Fitting a minibinder to the helix and strand edge of a BLUF domain

A surface that mixes greasy side chains, exposed backbone and scattered charges poses an awkward chemical problem: a binder must cover the nonpolar parts without stranding polar groups away from water. The site studied here, on a BLUF domain-containing protein from Acetobacteraceae, was such a surface, formed by a helix, neighboring strands and a connecting loop.

Target sequence: MRLCQLIYTSRPFGFNAPMLDDILTTARALNAQHGITGALICRADMFMQMLEGPRAAVTETFGRILADDRHIDVALLHVGDTPERIFPDWTMRDDPPQSWMWNQAEVREGAMQEASAAAAYSVFRRLSRIPPERRAV

Starting sequence of the 76-residue minibinder: KKKQLKQLIKQIYSIGNGLLRIDDDDMSEEQAKRVAKLIAKYFKKKKRKIFGDDDGDDFFFFVFNFFYYFLYLKKN

Modelled complex:
Amino acid sequence: MRLCQLIYTSRPFGFNAPMLDDILTTARALNAQHGITGALICRADMFMQMLEGPRAAVTETFGRILADDRHIDVALLHVGDTPERIFPDWTMRDDPPQSWMWNQAEVREGAMQEASAAAAYSVFRRLSRIPPERRAV
Amino acid sequence: KKKQLKQLIKQIYSIGNGLLRIDDDDMSEEQAKRVAKLIAKYFKKKKRKIFGDDDGDDFFFFVFNFFYYFLYLKKN
Repeated sequence: MRLCQLIYTSRPFGFNAPMLDDILTTARALNAQHGITGALICRADMFMQMLEGPRAAVTETFGRILADDRHIDVALLHVGDTPERIFPDWTMRDDPPQSWMWNQAEVREGAMQEASAAAAYSVFRRLSRIPPERRAV
Repeated sequence: KKKQLKQLIKQIYSIGNGLLRIDDDDMSEEQAKRVAKLIAKYFKKKKRKIFGDDDGDDFFFFVFNFFYYFLYLKKN
């Protein structure tokens, strides 16, 4: 089976904790149905998300993300093939607190959206090695 | 205004280039049309926000055909 990994950034419109909970709940249900795994990083006013799974499912999910009115400034940072998932047990891993990621000032200055594909991938790969504070969903 | 349009077109090509790296997929024609429509809707809205224009349907079909070609027609 061919697996695709996709990383994008966006700027959520009017972000708050209930909105994040709703996004994660919806993503987890839909990703389970379409065989998609991944993680969502939320810092200040930016999302960065990795999706991994069947290419057609990942591509259509990205199209729905583009059309979603709850965020703007979607930028595709990485798309590639992978021999295996790095988040195999996560329909969507949520954003844990980590000191090695971009800080709030860096995010507000655009560090996440300006990240190279390699830098973005490295952040998610490092995240995948950290034990979760919550059970996988 | 020309600089902003060039930047918008560059974003379209950037997403297209990313999707072209996915060349062995099983995307059906129906699925490719759905995705192309979603992407075209996004860029139509973005162009309207930048320029406040009334040319949205022509731009929509340009973006739709661009992505439909690369998602499906090029491979089939």

All structures and binding outcomes here came from computation, and none was measured. The binder met the site mainly with its first two helices and the loop between them. Each candidate carried one mutation and was compared with the parent sequence, meaning the best design up to that point.

For K49V, the calculation gave unaltered binding to the target. Lys49, in the binder's second helix, had only grazed the target's Ile72, and valine made no lasting contact. With little to lose or gain there, the parent sequence stayed.

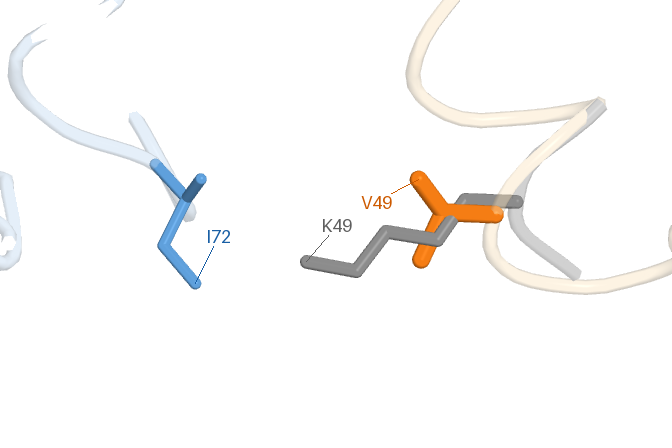
K49V beside the target's Ile72, with the old side chain in gray, the new one in orange and target residues in blue. These views use one predicted model apiece and draw its polar contacts as dashes; the text follows the consensus of the predictions, so the two can differ.

With D23S engineered into the binder's loop, the target was predicted to find it an equally good partner. Asp23 had formed a salt bridge with the target's Arg55, whereas serine hydrogen-bonded to the target's Arg2 and Asp81. The binder's Tyr42 also stopped packing against the target's Val74. The gains and losses apparently balanced, and aspartate stayed.

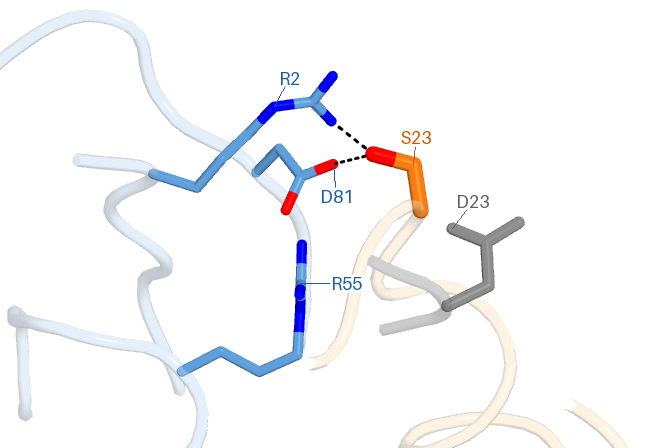
D23S with the target's Arg2, Arg55 and Asp81.

Given I39L, the candidate was expected to fall short of the parent sequence. Ile39, in the second helix, had rested against the target's Leu66, but the leucine version could not be placed reliably on the target. The two side chains differ only in branching, so shape may have mattered, though no dependable structure showed how.

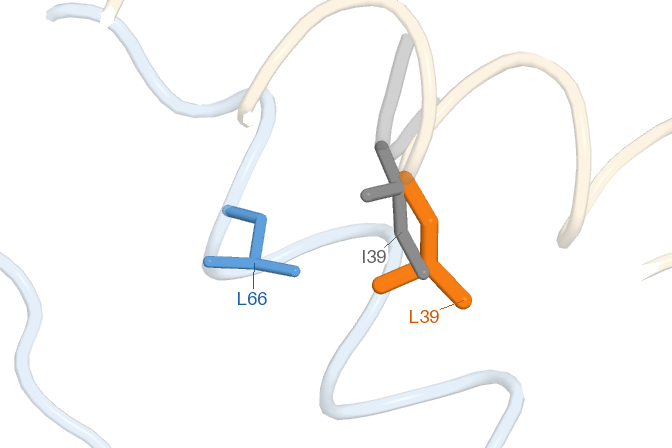
I39L with the target's Leu66.

The computed result of G18K was tighter binding. Gly18, in the first helix, had scarcely reached the target's strand residues Leu76 and Val79. Lysine lay against both and against the target's Leu77, while the binder's Gln11 gained a hydrogen bond to the backbone of the target's Val74. Lysine's long hydrocarbon stem can cover nonpolar surface while its charged tip stays in water, which probably suited this strand. G18K entered the parent sequence.

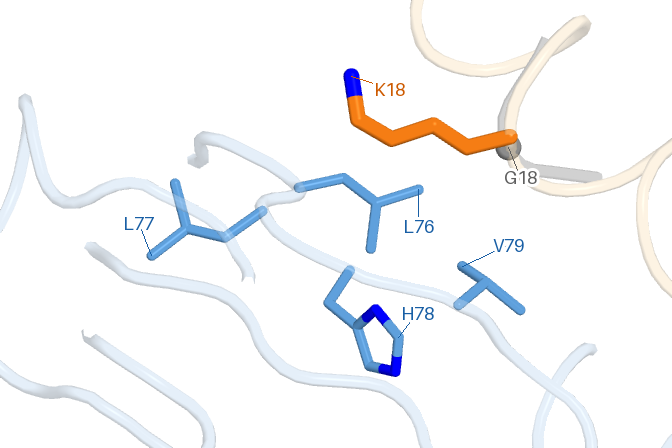
G18K with the target's Leu76, Leu77, His78 and Val79.

With I22W in the first helix, the binder was modelled as an unchanged partner. Ile22 had packed against the target's Cys4, Arg55 and Val79; tryptophan kept Arg55 but traded the others for Gly80 and Asp81. The binder's Gln31 gained contacts with the target's Ala56 and Glu60, while Gln11 lost its new hydrogen bond. The large ring seemed to redistribute contact without improving it, and was not kept.

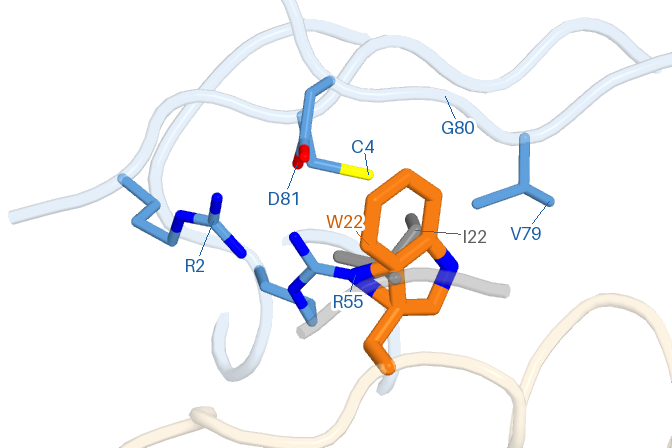
I22W with the target's Arg2, Cys4, Arg55, Val79, Gly80 and Asp81.

The K45R candidate was expected to surpass the parent sequence. Lys45, in the second helix, had made a salt bridge with the target's Asp69. Arginine instead packed against that residue and hydrogen-bonded to the backbone of the target's Leu66 and Ala67. Carbonyls at the end of a helix often lack partners, and arginine's guanidinium group can serve several at once. That plausibly outweighed losing both the salt bridge and the bond from the binder's Gln11. K45R was carried forward.

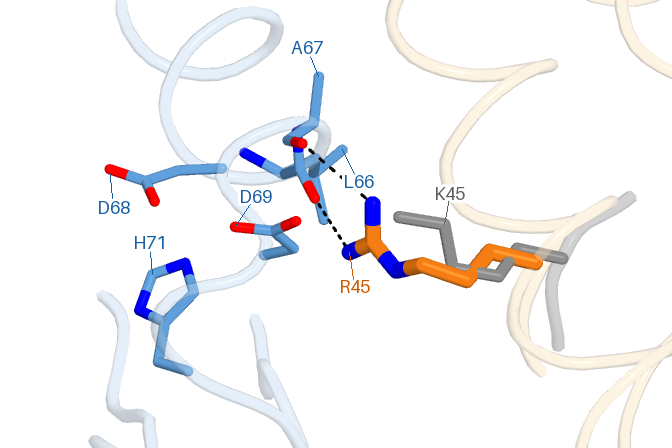
K45R with the target's Leu66, Ala67, Asp68, Asp69 and His71.

Weaker binding was computed for Q31D. Gln31, in the second helix, had hydrogen-bonded to the target's Glu60, and aspartate put a negative charge beside that same carboxylate. The binder's Leu19 also lost a backbone hydrogen bond to the target's Arg55. Replacing a donor with a repelling charge was the likely cost, which new contacts from the binder's Lys18 and Arg34 did not repay.

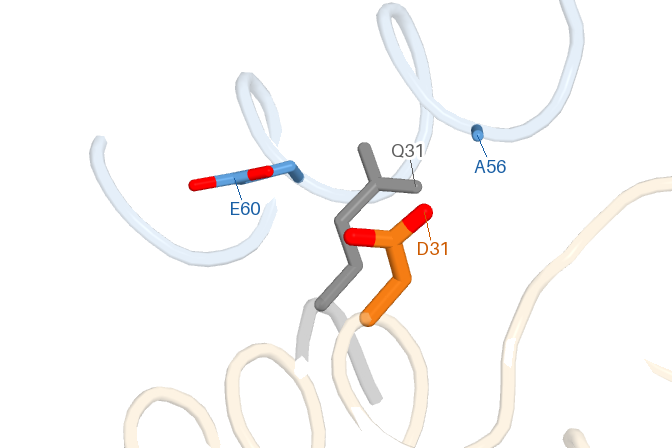
Q31D with the target's Ala56 and Glu60.

Once L38V was introduced, the target was predicted to find the binder a far looser partner. Leu38, in the second helix, had lain across Gly63, Arg64 and Ala67 of the target's helix. With valine, no trustworthy bound arrangement emerged. Valine branches right next to the backbone, which may have been awkward where two helices approach closely.

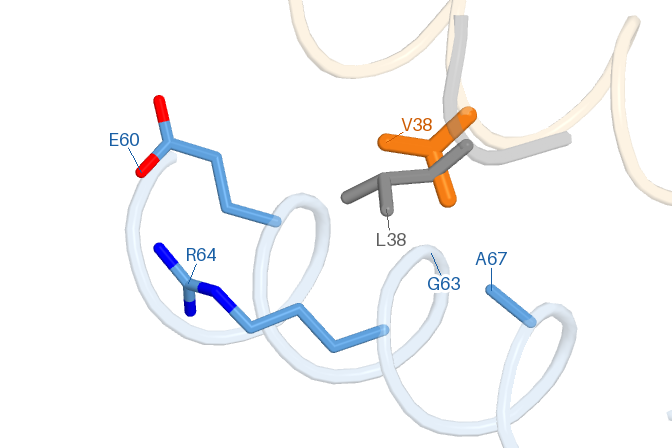
L38V with the target's Glu60, Gly63, Arg64 and Ala67.

Given L38N, the candidate was expected to outdo the parent sequence. Asparagine kept leucine's contacts with the target's Gly63 and Ala67 but no longer pressed on Arg64. The binder's Arg34 also ceased to sit near that target arginine, easing a meeting of positive charges. A compact polar side chain, branched farther out than valine, perhaps fitted this shallow spot better. L38N was retained.

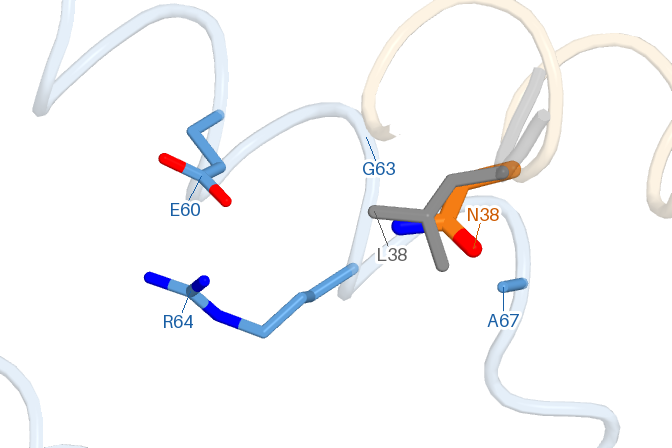
L38N with the target's Glu60, Gly63, Arg64 and Ala67.

D23S, tried on the updated parent sequence, gave tighter computed binding. By then Asp23 had no salt bridge and merely brushed the target's Arg2. Ser23 hydrogen-bonded through its backbone to the target's Arg55, and the binder's Leu19 gave up its own such bond. The binder's Lys75 no longer sat near Arg55, and Lys18 left the target's Leu77. The earlier neutral swap had sacrificed a salt bridge and this one did not, which may explain the difference. D23S was kept, showing why a mutation can deserve a second test after its surroundings change.

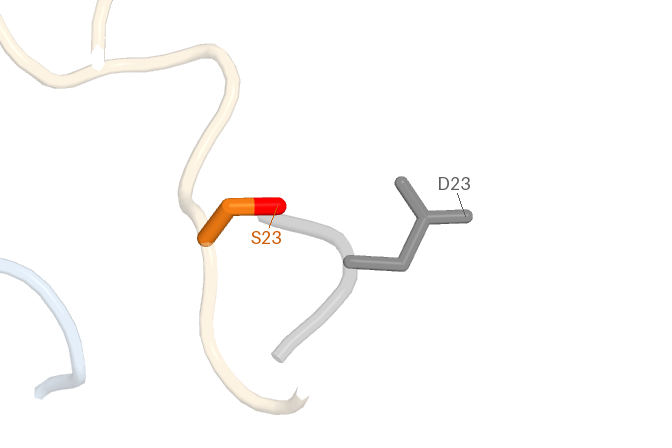
D23S with the old binder laid onto the new pose and no target residue close enough to draw.

With I22L, the binder was modelled as a looser partner. Leucine touched the same target residues as isoleucine: Cys4, Arg55, Val79 and Gly80. Elsewhere, however, the binder's Leu19 lost the target's Phe62, and Gln31 lost its hydrogen bond to the target's Glu60. Since bulkier tryptophan had been tolerated, the trouble was probably a shift in how the binder sat rather than a lack of room.

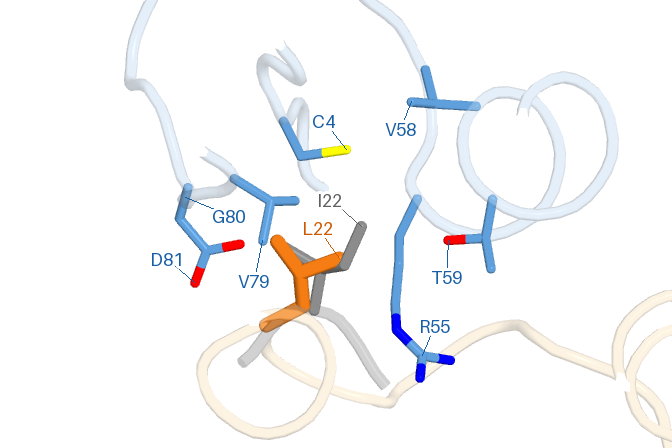
I22L with the target's Cys4, Arg55, Val58, Thr59, Val79, Gly80 and Asp81.

The Q7K candidate was expected to equal the parent sequence. Neither glutamine nor lysine at this first-helix position held a contact with the target, so the added charge had no evident partner. Glutamine stayed.

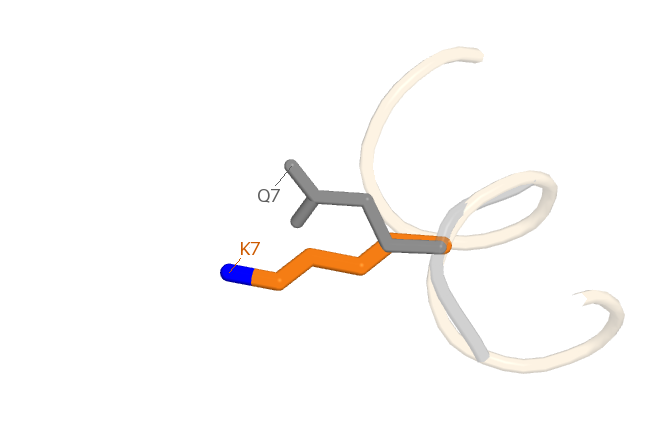
Q7K, with no target residue near enough to show.

Computed binding was essentially unaltered by K75N. Lys75, in the third helix, had already left the vicinity of the target's Arg55, and asparagine made no steady contact either. There was apparently no repulsion left to relieve, and the mutation was dropped.

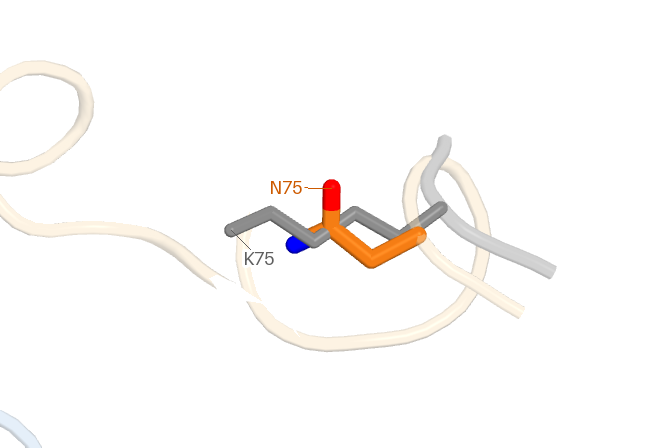
K75N, with no target residue within drawing range.

With K2E, the target was predicted to find the binder much the same partner. This position at the start of the first helix made no persistent contact with either charge, and the parent sequence stood.

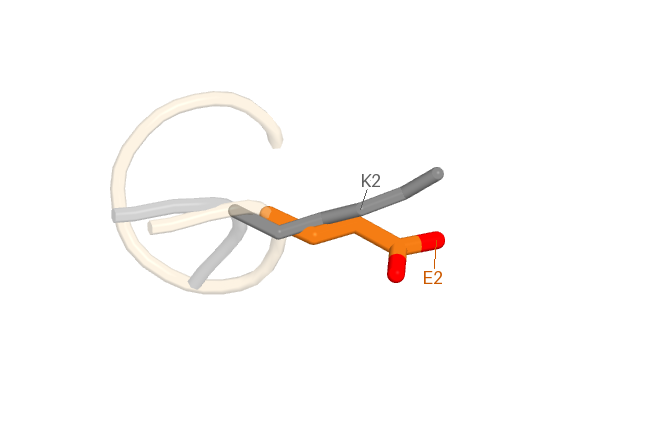
K2E, with no target residue close enough to appear.

Given N38Y, the candidate was expected to trail the parent sequence. Tyrosine added the target's Arg64 to asparagine's contacts with Gly63 and Ala67. Meanwhile the binder's Leu19, Ile22 and Asp24 lost their packing on the target's Phe62, Gly80 and Arg55, respectively. The ring may have wedged the helices apart, gaining a local contact at the expense of distant ones.

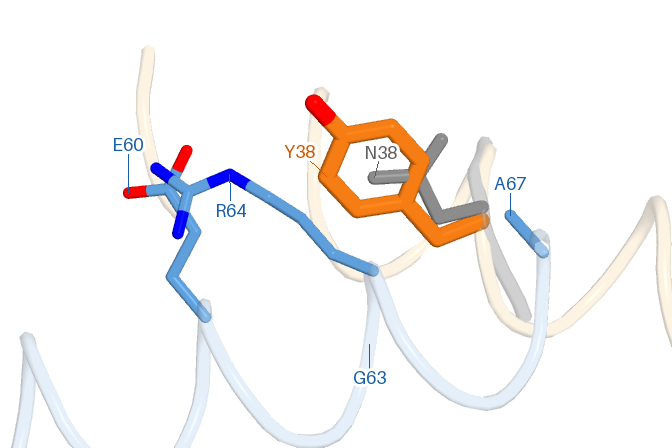
N38Y with the target's Glu60, Gly63, Arg64 and Ala67.

For K18Y, the calculation gave weaker binding. Tyrosine covered the target's Leu76 and Val79, as lysine had, but the binder's Leu19 came away from the target's Phe62 and Leu76, and Ile22 from the target's Gly80. Between glycine, which offered almost nothing, and a rigid ring that seemed to displace its neighbors, flexible lysine appeared the best fit.

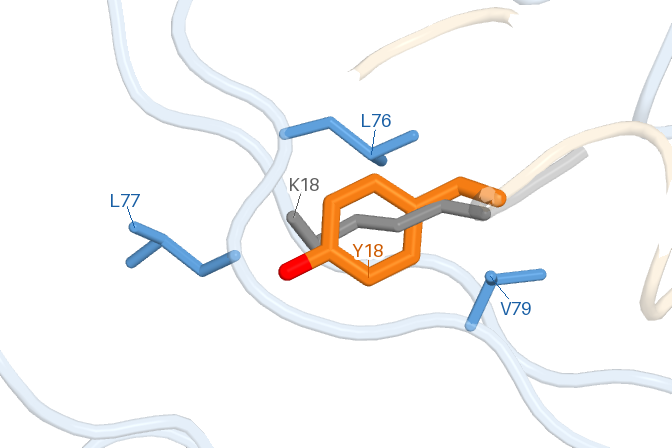
K18Y with the target's Leu76, Leu77 and Val79.

The reversion N38L was predicted to make the binder a looser partner. Leucine again reached the target's Arg64 as well as Gly63 and Ala67, and the binder's Lys18 regained the target's Leu77. Yet, as with tyrosine, the binder's Leu19 and Ile22 lost the target's Phe62 and Gly80. This supported the inference that extra bulk at position 38 unsettled the first helix.

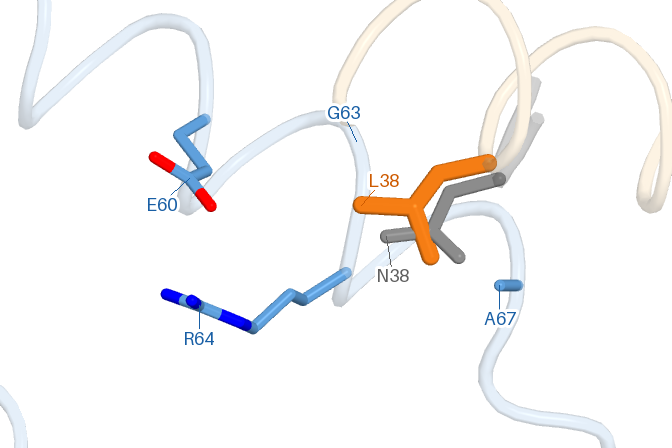
N38L with the target's Glu60, Gly63, Arg64 and Ala67.

The I39F candidate was expected to bind less well than the parent sequence. Phenylalanine extended isoleucine's contact with the target's Leu66 to Phe62 and Gly63, and the binder's Gln11 recovered its hydrogen bond. But the binder's Leu19 lost the target's Phe62 and Leu76, suggesting that the ring competed for its space. With leucine also disfavored, this position seemed to need isoleucine's particular shape.

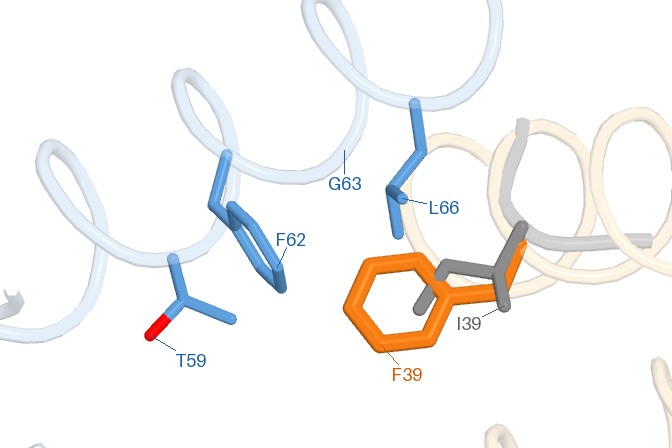
I39F with the target's Thr59, Phe62, Gly63 and Leu66.

Far weaker binding was computed for Y42L. Tyr42, in the second helix, had packed against the target's Leu66 and Val74 and hydrogen-bonded to the Val74 backbone. The leucine version had no reliable placement. Leucine lacks both the ring and the hydroxyl, so either loss, or both, could have been responsible.

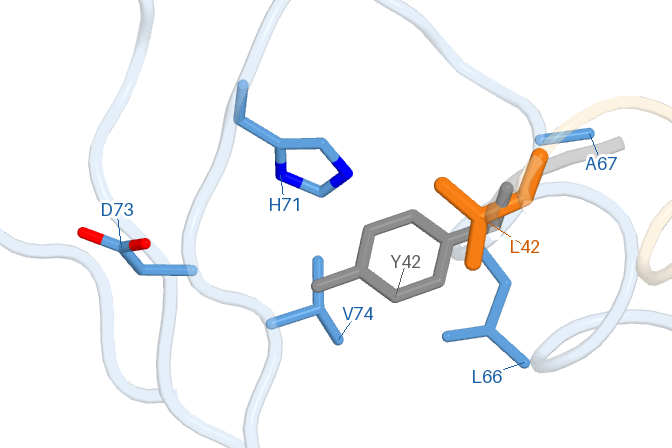
Y42L with the target's Leu66, Ala67, His71, Asp73 and Val74.

The best design overall combined G18K, D23S, L38N and K45R. It was predicted to bind far better than the starting sequence, with a confidently modelled interface.

Final sequence: KKKQLKQLIKQIYSIGNKLLRISDDDMSEEQAKRVAKNIAKYFKRKKRKIFGDDDGDDFFFFVFNFFYYFLYLKKN

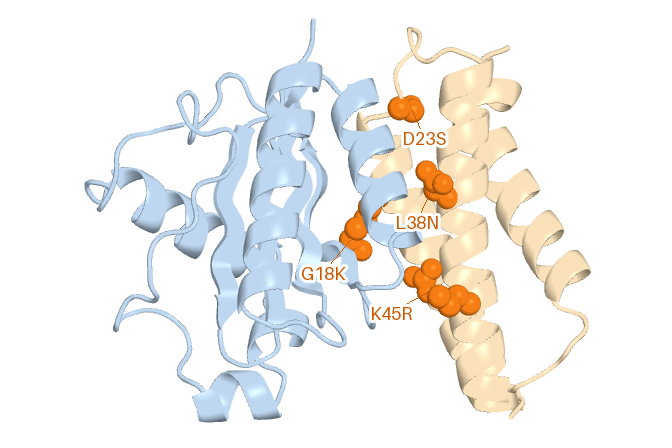
The whole final complex, with the target in pale blue, the binder in pale orange and the side chains that differ from the start as orange spheres.

For this target, the predictions favored a closely fitted nonpolar center. The binder's Ile15, Leu19, Ile22 and Ile39 covered the target's Leu76, Phe62, Val79 and Leu66, while Met27 and Val35 lay against the target's Thr59. A long, flexible lysine at binder position 18 extended that cover over the strand, and compact asparagine at 38 suited the target's Gly63 and Ala67.

Around that center, the predictions favored hydrogen bonds involving backbone: the binder's Tyr42 to that of the target's Val74, Arg45 to that of the target's Leu66 and Ala67, and the Ser23 main chain to the target's Arg55. The target's Glu60 was served by a neutral donor at binder position 31 and a positive charge at 34.

The predictions disfavored an acid at binder position 31, rings at 18, 38 or 39, valine or leucine at 38, and leucine at 22, 39 or 42, while the changes tried at 2, 7, 49 and 75 made little difference. Several candidates with weaker predicted binding kept or added local contacts while pulling the binder's Leu19 off the target's Phe62, so a mutation was best judged across the whole interface.